The target is a DUF1573 domain-containing protein from Bacillota.

Target sequence: MKDLLVDEFQHAVADCLIRHRSVLDVLSKFQEANARVHRAVAKAVTSCGCIRIHAQRPQIPAHSTLRDLKALMDDHIEGELCESCREVLEEELGTQLFYLVALCNLFDINTFDLFIKENRKLSTLGMYHIS

Starting binder sequence: GKVDNQRFKEVVQILADVYDKVSAEEESGDAETFAKNIILFDVMAKLYTQLIALHAGTSVYTEEQVLEMKKQAESNPDLQNVVDLVMELMAMLN

The predicted pose of the binder on its target:
């Protein structure tokens, strides 16, 4: 069922793209959507104030275990997105997903296969570092 | 403070206005426009991130890296002005 939904979305994106058939157009729109996501977060922090971001890394105590280090190294968000900011960020993330799938269509990459490949990496190696 | 937050709100809005102008040009663009705009949108995303960081009392990019963003934005004087505003904020918080 999940693979059918993702496949249906990928086909729908292909059907919607009348004007965005060139590689450069899709790449430009993908980067544009990325900038909108950044803008949505910046406005939530600076214009609305519903969230605040802690950018300071925590100090690592001596004799820390690997488990302790993973817990200590996360950036921290104070507060919760208000309904308005949440709706905006969800909209922008959806648009970015649209153009990610559009890029997959240009290169004949199956979007569901990407999810499976990335999930397999997480299960096998734990290599997903937030960097 | 309160004055500092007002300043960040203003710079974020100026950047958003530049974004809207660049985005509007995409509809009539050719391959050269698309290629230039990839660079401009990259700079804008970095400036938003730097503004978030400066608002939190830190910095993600060095002065040299922000000066490089100004060079990358050479095709858009309005975006170059935003880079200057970000550099002013960096100097005030130094």
């Amino acid at each position: 069922m999940k693979d059918l939904l993702v496949d249906e979305f990928q086909h729908a994106v292909a059907d919607c793209l009348i004007r965005h058939r060139s590689v450069l157009d899709v790449l430009s729109k993908f980067q544009e959507a990325n900038a909108r996501v950044h803008r949505a977060v910046a406005k939530a922090v600076t214009s609305c104030g519903c969230i605040r971001i802690h950018a300071q890394r925590p100090q690592i105590p001596a004799h820390s275990t690997l488990r302790d280090l993973k817990a200590l190294m996360d950036d921290h968000i104070e507060g919760e997105l208000c309904e308005s900011c949440r709706e905006v960020l969800e909209e922008e993330l959806g648009t970015q997903l649209f153009y990610l799938v559009a890029l997959c269509n240009l290169f004949d990459i199956n979007t569901f296969d990407l999810f499976i490949k990335e999930n397999r990496k997480l299960s096998t190696l734990g290599m997903y570092h937030i960097s | 403070g309160k004055v500092d937050n007002q300043r960040f709100k203003e710079v974020v809005q100026i950047l958003a206005d530049v974004y809207d102008k660049v985005s509007a040009e995409e509809e009539s663009g050719d391959a050269e426009t698309f290629a230039k705009n990839i660079i401009l949108f990259d700079v804008m995303a970095k400036l938003y991130t730097q503004l978030i960081a400066l608002h939190a009392g830190t910095s993600v990019y060095t002065e040299e890296q922000v000066l490089e963003m100004k060079k990358q934005a050479e095709s858009n004087p309005d975006l170059q002005n935003v880079v200057d505003l970000v550099m002013e904020l960096m100097a005030m918080l130094n």

All structures and binding outcomes here are computed predictions, with no experimental measurements behind them.

## Mutant 1: Lys9Tyr

The Lys9Tyr mutant is predicted to bind about as well as the starting design, which remains the incumbent. Lysine and tyrosine both rest against target Ser47 from the binder's first helix, suggesting that this contact does not require a positive charge.

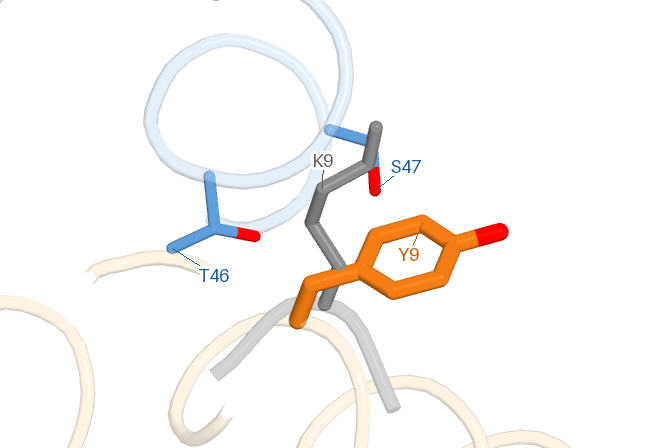
Lys9Tyr beside target Thr46 and Ser47, with the old side chain gray, the new one orange and target residues blue. The close-ups each come from a single predicted structure, whose polar contacts are dashed; the text follows the consensus of the predictions, so the two can differ.

## Mutant 2: Ala45Asn

It would seem that Ala45Asn leaves predicted affinity about where it was. In the second helix, alanine sits against target Ala35 and His38, whereas asparagine meets target Asn34 and Ala35 and hydrogen-bonds to the latter's backbone. Binder Asp42 loses its hydrogen bond to target Gln31, so gains and losses may cancel. Alanine stays.

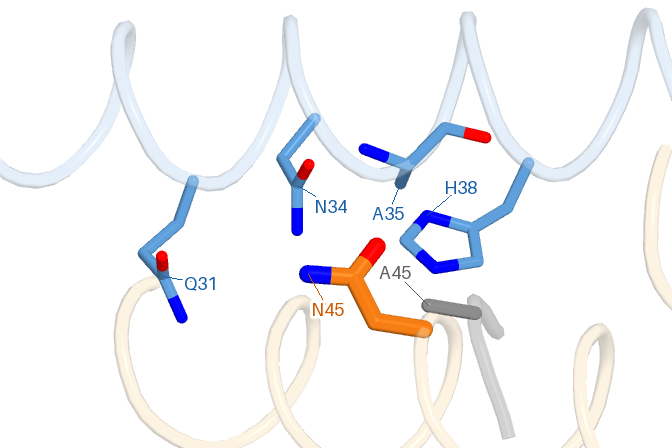
Ala45Asn with target Gln31, Asn34, Ala35 and His38.

## Mutant 3: Tyr48Ile

For the Tyr48Ile mutant, computed affinity falls relative to the incumbent. The second-helix tyrosine lies across target His38, Arg39 and Ala42. A shorter, branched side chain may be unable to cover that surface, but the mutant cannot be placed reliably, so its contacts are unknown. Tyrosine is retained.

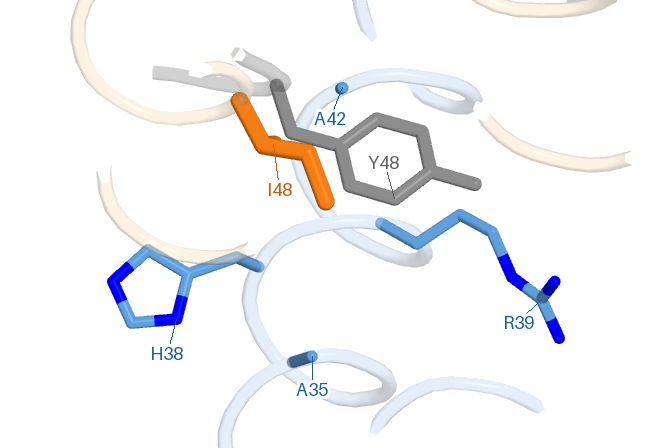
Tyr48Ile with target Ala35, His38, Arg39 and Ala42.

## Mutant 4: Glu26Asn

The Glu26Asn mutant binds far better, according to the prediction. Glutamate, in the first helix, hydrogen-bonds to target Ser28 but brings its negative charge close to target Asp25 and Glu32. Asparagine keeps the Ser28 bond and adds one to target Glu32, along with a backbone hydrogen bond with target Lys29.

The neutral amide, which can both donate and accept hydrogen bonds, plausibly turns repulsion into attraction. Elsewhere, binder Phe41 gains contact with target Ala35, and binder Tyr19 loses a hydrogen bond to target Glu32. This mutant becomes the incumbent.

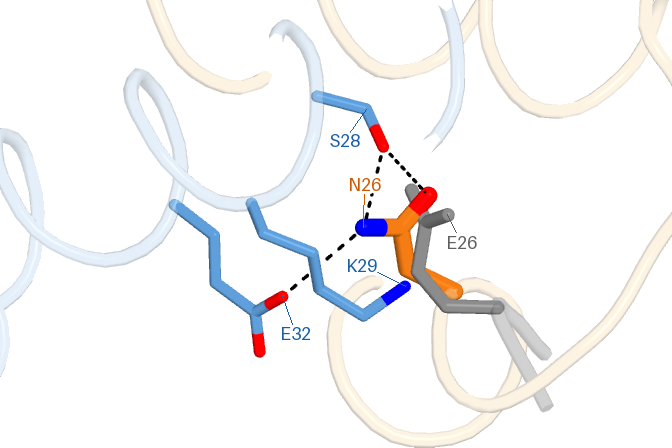
Glu26Asn with target Ser28, Lys29 and Glu32.

## Mutant 5: Asn26Ser

With Asn26Ser, predicted binding goes down sharply. Serine only grazes target Glu32 and makes none of asparagine's hydrogen bonds. Binder Phe34 and Phe41 also lose contact with target Ser28 and Ala35, respectively, although binder Tyr19 regains its bond to target Glu32. Neutrality alone appears insufficient, and serine is probably too short to bridge the site. Asparagine stays.

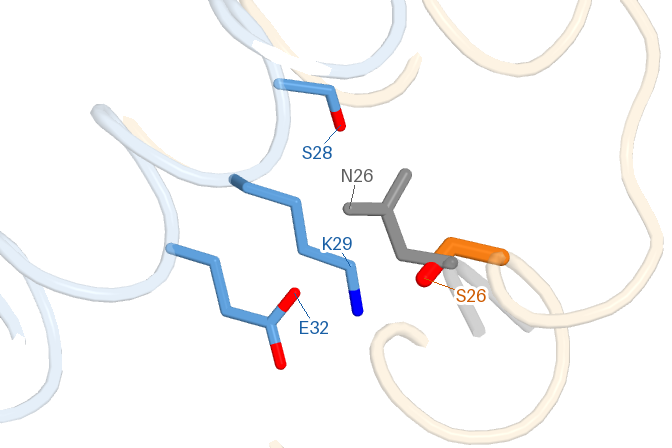
Asn26Ser with target Ser28, Lys29 and Glu32.

## Mutant 6: Phe8Ser

The Phe8Ser mutant is expected to bind much as the incumbent does. The first-helix phenylalanine only brushes target Thr46 in the incumbent, and serine makes no lasting contact, while binder Lys9 now reaches that threonine. The ring seems to contribute little despite its size. The mutation is not carried forward.

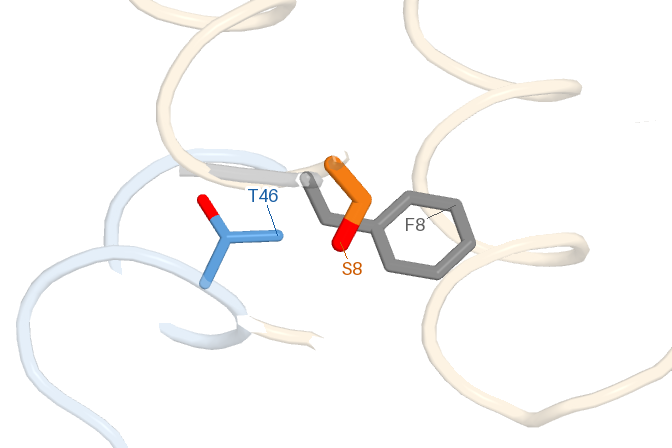
Phe8Ser with target Thr46.

## Mutant 7: Phe34Asn

It would seem that Phe34Asn leaves modelled affinity lower. The second-helix ring covers target Leu24, Asp25 and Ser28; asparagine instead makes a hydrogen bond to Asp25 and a backbone hydrogen bond with Ser28. Binder Ala35 picks up contact with target Leu24, but binder Asn26 loses its backbone bond with target Lys29. The new polar contacts apparently fail to repay these losses, and phenylalanine is kept.

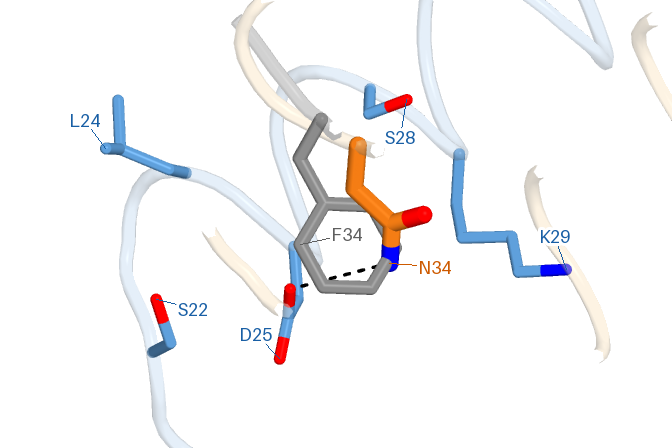
Phe34Asn with target Ser22, Leu24, Asp25, Ser28 and Lys29.

## Mutant 8: Ala56Val

For the Ala56Val mutant, predicted affinity drops below the incumbent's. Alanine, late in the second helix, touches target Ile53, while valine meets target Ala55 instead. Binder Tyr19 loses contact with target Arg39, as does binder His55 with target Val45. The branched side chain may disturb how the binder sits, so that extra bulk costs contact elsewhere. Alanine remains.

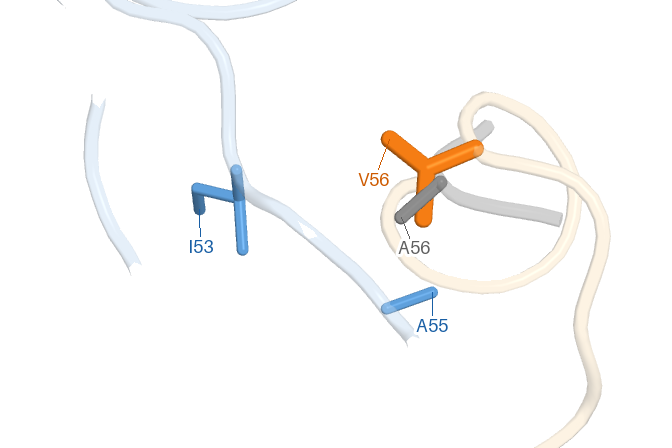
Ala56Val with target Ile53 and Ala55.

## Mutant 9: Thr58Gln

The Thr58Gln mutant binds about equally well in the prediction. At this binder loop position, both residues lean on target Ala55, a contact that seems indifferent to their different lengths. The incumbent is unchanged.

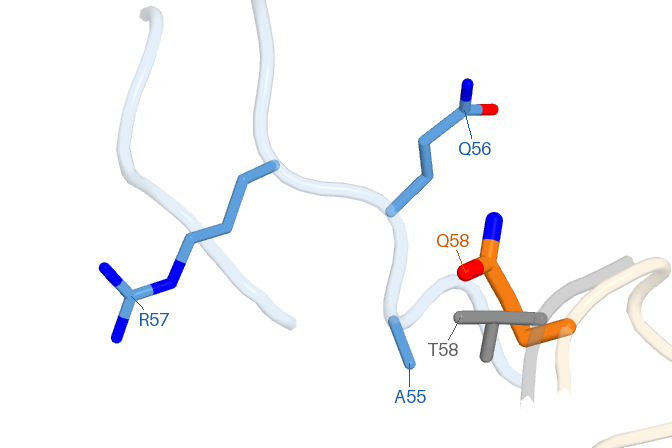
Thr58Gln with target Ala55, Gln56 and Arg57.

## Mutant 10: Phe41Tyr

With Phe41Tyr, computed binding goes down. The second-helix phenylalanine rests on target Gln31, Glu32 and Ala35. Tyrosine keeps the first two contacts and hydrogen-bonds to Glu32, but leaves Ala35. A hydroxyl needs room and must shed water on burial, and these costs may outweigh the new bond. Phenylalanine stays.

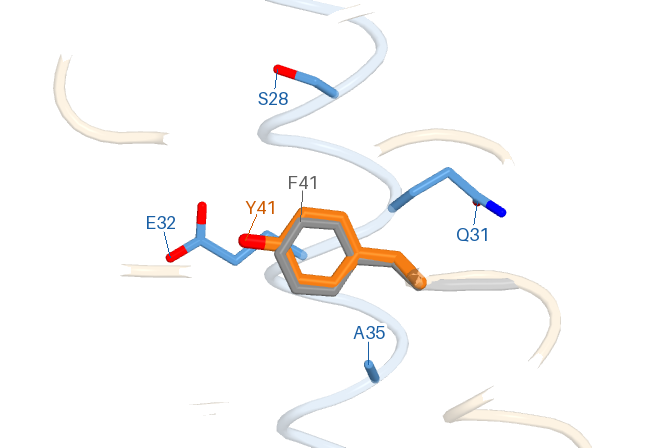
Phe41Tyr with target Ser28, Gln31, Glu32 and Ala35.

## Mutant 11: Ala31Asp

The Ala31Asp mutant is expected to bind more tightly than the incumbent. Alanine, early in the second helix, scarcely reaches target Leu24. Aspartate settles against that leucine and hydrogen-bonds to target Ser22, a loop residue. The added reach and a good hydrogen-bond acceptor probably secure this edge of the interface. Ala31Asp joins Glu26Asn in the incumbent.

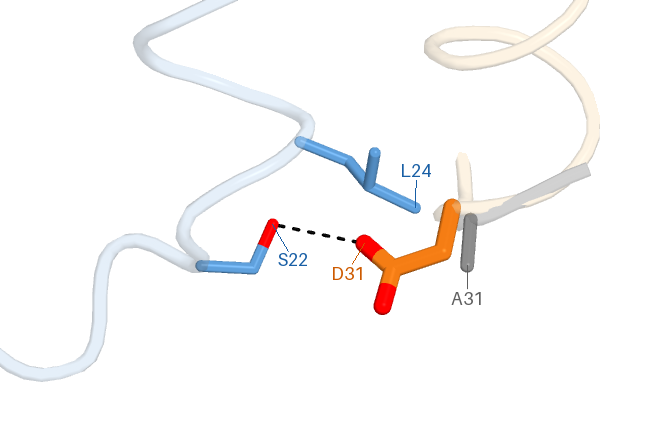
Ala31Asp with target Ser22 and Leu24.

## Mutant 12: Tyr19Thr

It would seem that Tyr19Thr leaves predicted affinity higher. The first-helix tyrosine lies against target Glu32, Ala35 and Arg36 and hydrogen-bonds to the Glu32 backbone, whereas threonine merely skims target Arg36 and Arg39.

The gains appear at neighboring positions: binder Asp20 forms a salt bridge with target Arg36, and binder Ser23 closes against target Glu32. A reasonable inference is that the bulky ring, for all its own contacts, hinders those of its neighbors. Tyr19Thr is carried forward.

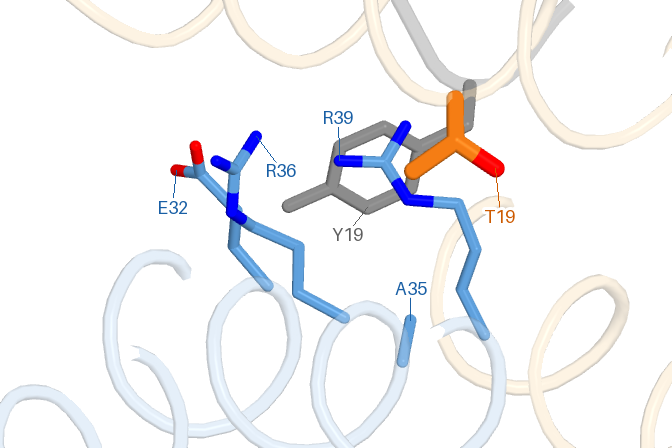
Tyr19Thr with target Glu32, Ala35, Arg36 and Arg39.

## Mutant 13: Asn26Val

For the Asn26Val mutant, modelled affinity falls far below the incumbent's. Asparagine's hydrogen bonds with target Ser28, Lys29 and Glu32 give way to glancing contacts. Valine's side chain cannot hydrogen-bond, and together with the serine result this suggests that the site needs both polarity and reach. Asparagine is retained.

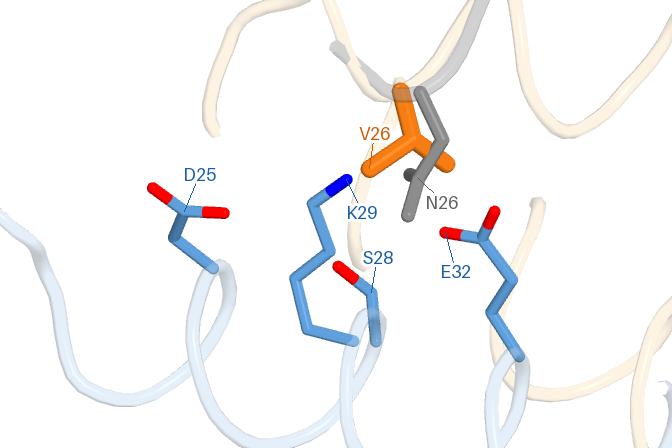
Asn26Val with target Asp25, Ser28, Lys29 and Glu32.

## Mutant 14: Ile52Met

The Ile52Met mutant binds about as well as the incumbent, by prediction. Both hydrophobic residues meet target Val41 and Ala42 from the second helix, and the longer methionine also reaches target Ile53. Binder Val12 and His55, however, lose contact with target Ala42 and Val45, respectively, perhaps offsetting the gain. Isoleucine stays.

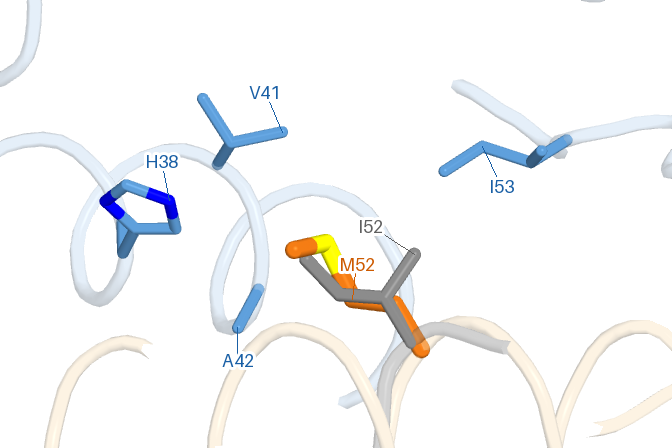
Ile52Met with target His38, Val41, Ala42 and Ile53.

## Mutant 15: His55Tyr

With His55Tyr, expected binding stays roughly level. Either ring, late in the second helix, covers target Val45 and Thr46. Binder Phe8 slips off target Thr46 and binder Ala56 off target Ile53, apparently at little net cost. Histidine is kept.

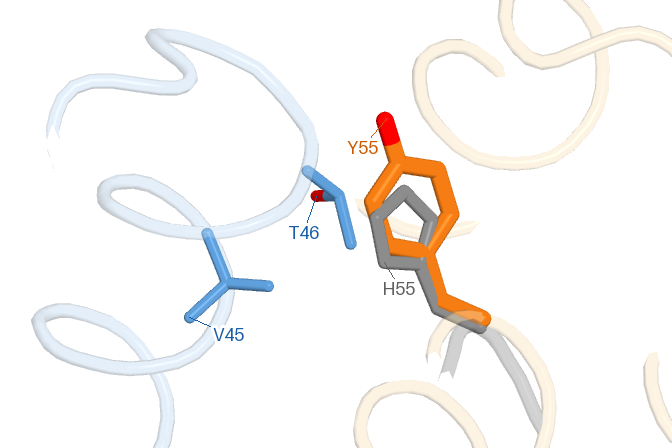
His55Tyr with target Val45 and Thr46.

## Mutant 16: Ile38Leu

The Ile38Leu mutant is predicted to bind much as the incumbent does. Both isomers fit against target Leu27 and Ser28 from the second helix, suggesting that the position of the branch matters little here. The incumbent stands.

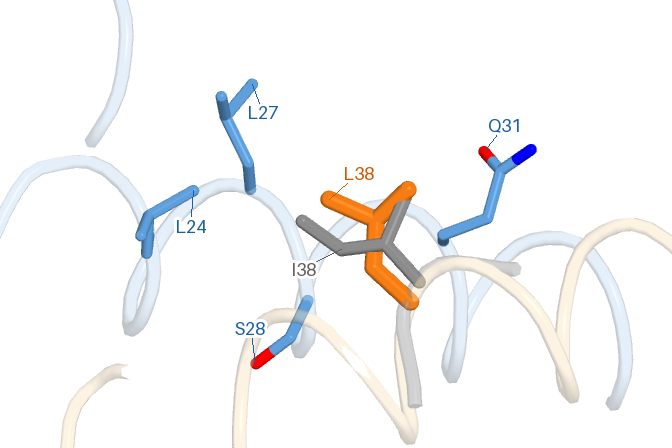
Ile38Leu with target Leu24, Leu27, Ser28 and Gln31.

## What the target wants from a binder

The best design overall is Tyr19Thr/Glu26Asn/Ala31Asp. It is predicted to bind far better than the starting design, and its interface is modelled with confidence.

Final binder sequence: GKVDNQRFKEVVQILADVTDKVSAENESGDDETFAKNIILFDVMAKLYTQLIALHAGTSVYTEEQVLEMKKQAESNPDLQNVVDLVMELMAMLN

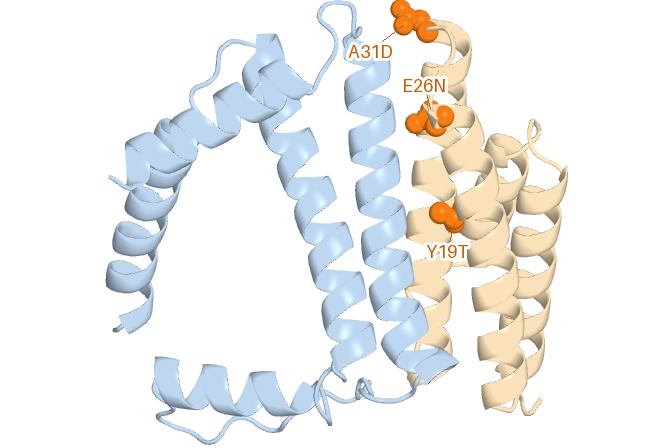
The final complex, with the target pale blue, the binder pale orange and the side chains of Tyr19Thr/Glu26Asn/Ala31Asp as orange spheres.

The predictions most strongly favor asparagine at binder position 26, hydrogen-bonding with target Ser28, Lys29 and Glu32. They also favor aspartate at 31, beside target Ser22, and the compact threonine at 19, with which binder Asp20 pairs with both target Arg36 and Arg39.

Along the binder's second helix, they favor aromatic packing: Phe34 on target Leu24, Asp25 and Ser28, Phe41 on target Gln31, Glu32 and Ala35, and Tyr48 on target His38, Arg39 and Ala42. There is more freedom elsewhere in the binder. Position 38 accepts isoleucine or leucine, 52 isoleucine or methionine, and 55 histidine or tyrosine, while 8, 9, 45 and 58 each tolerate the one replacement tried.

The predictions argue against glutamate, serine or valine at binder position 26, the bulk of tyrosine at 19 or valine at 56, and trading the rings at 34 and 48 for asparagine and isoleucine. They also discourage gaining a hydrogen bond at the expense of packing, as Phe34Asn and Phe41Tyr do.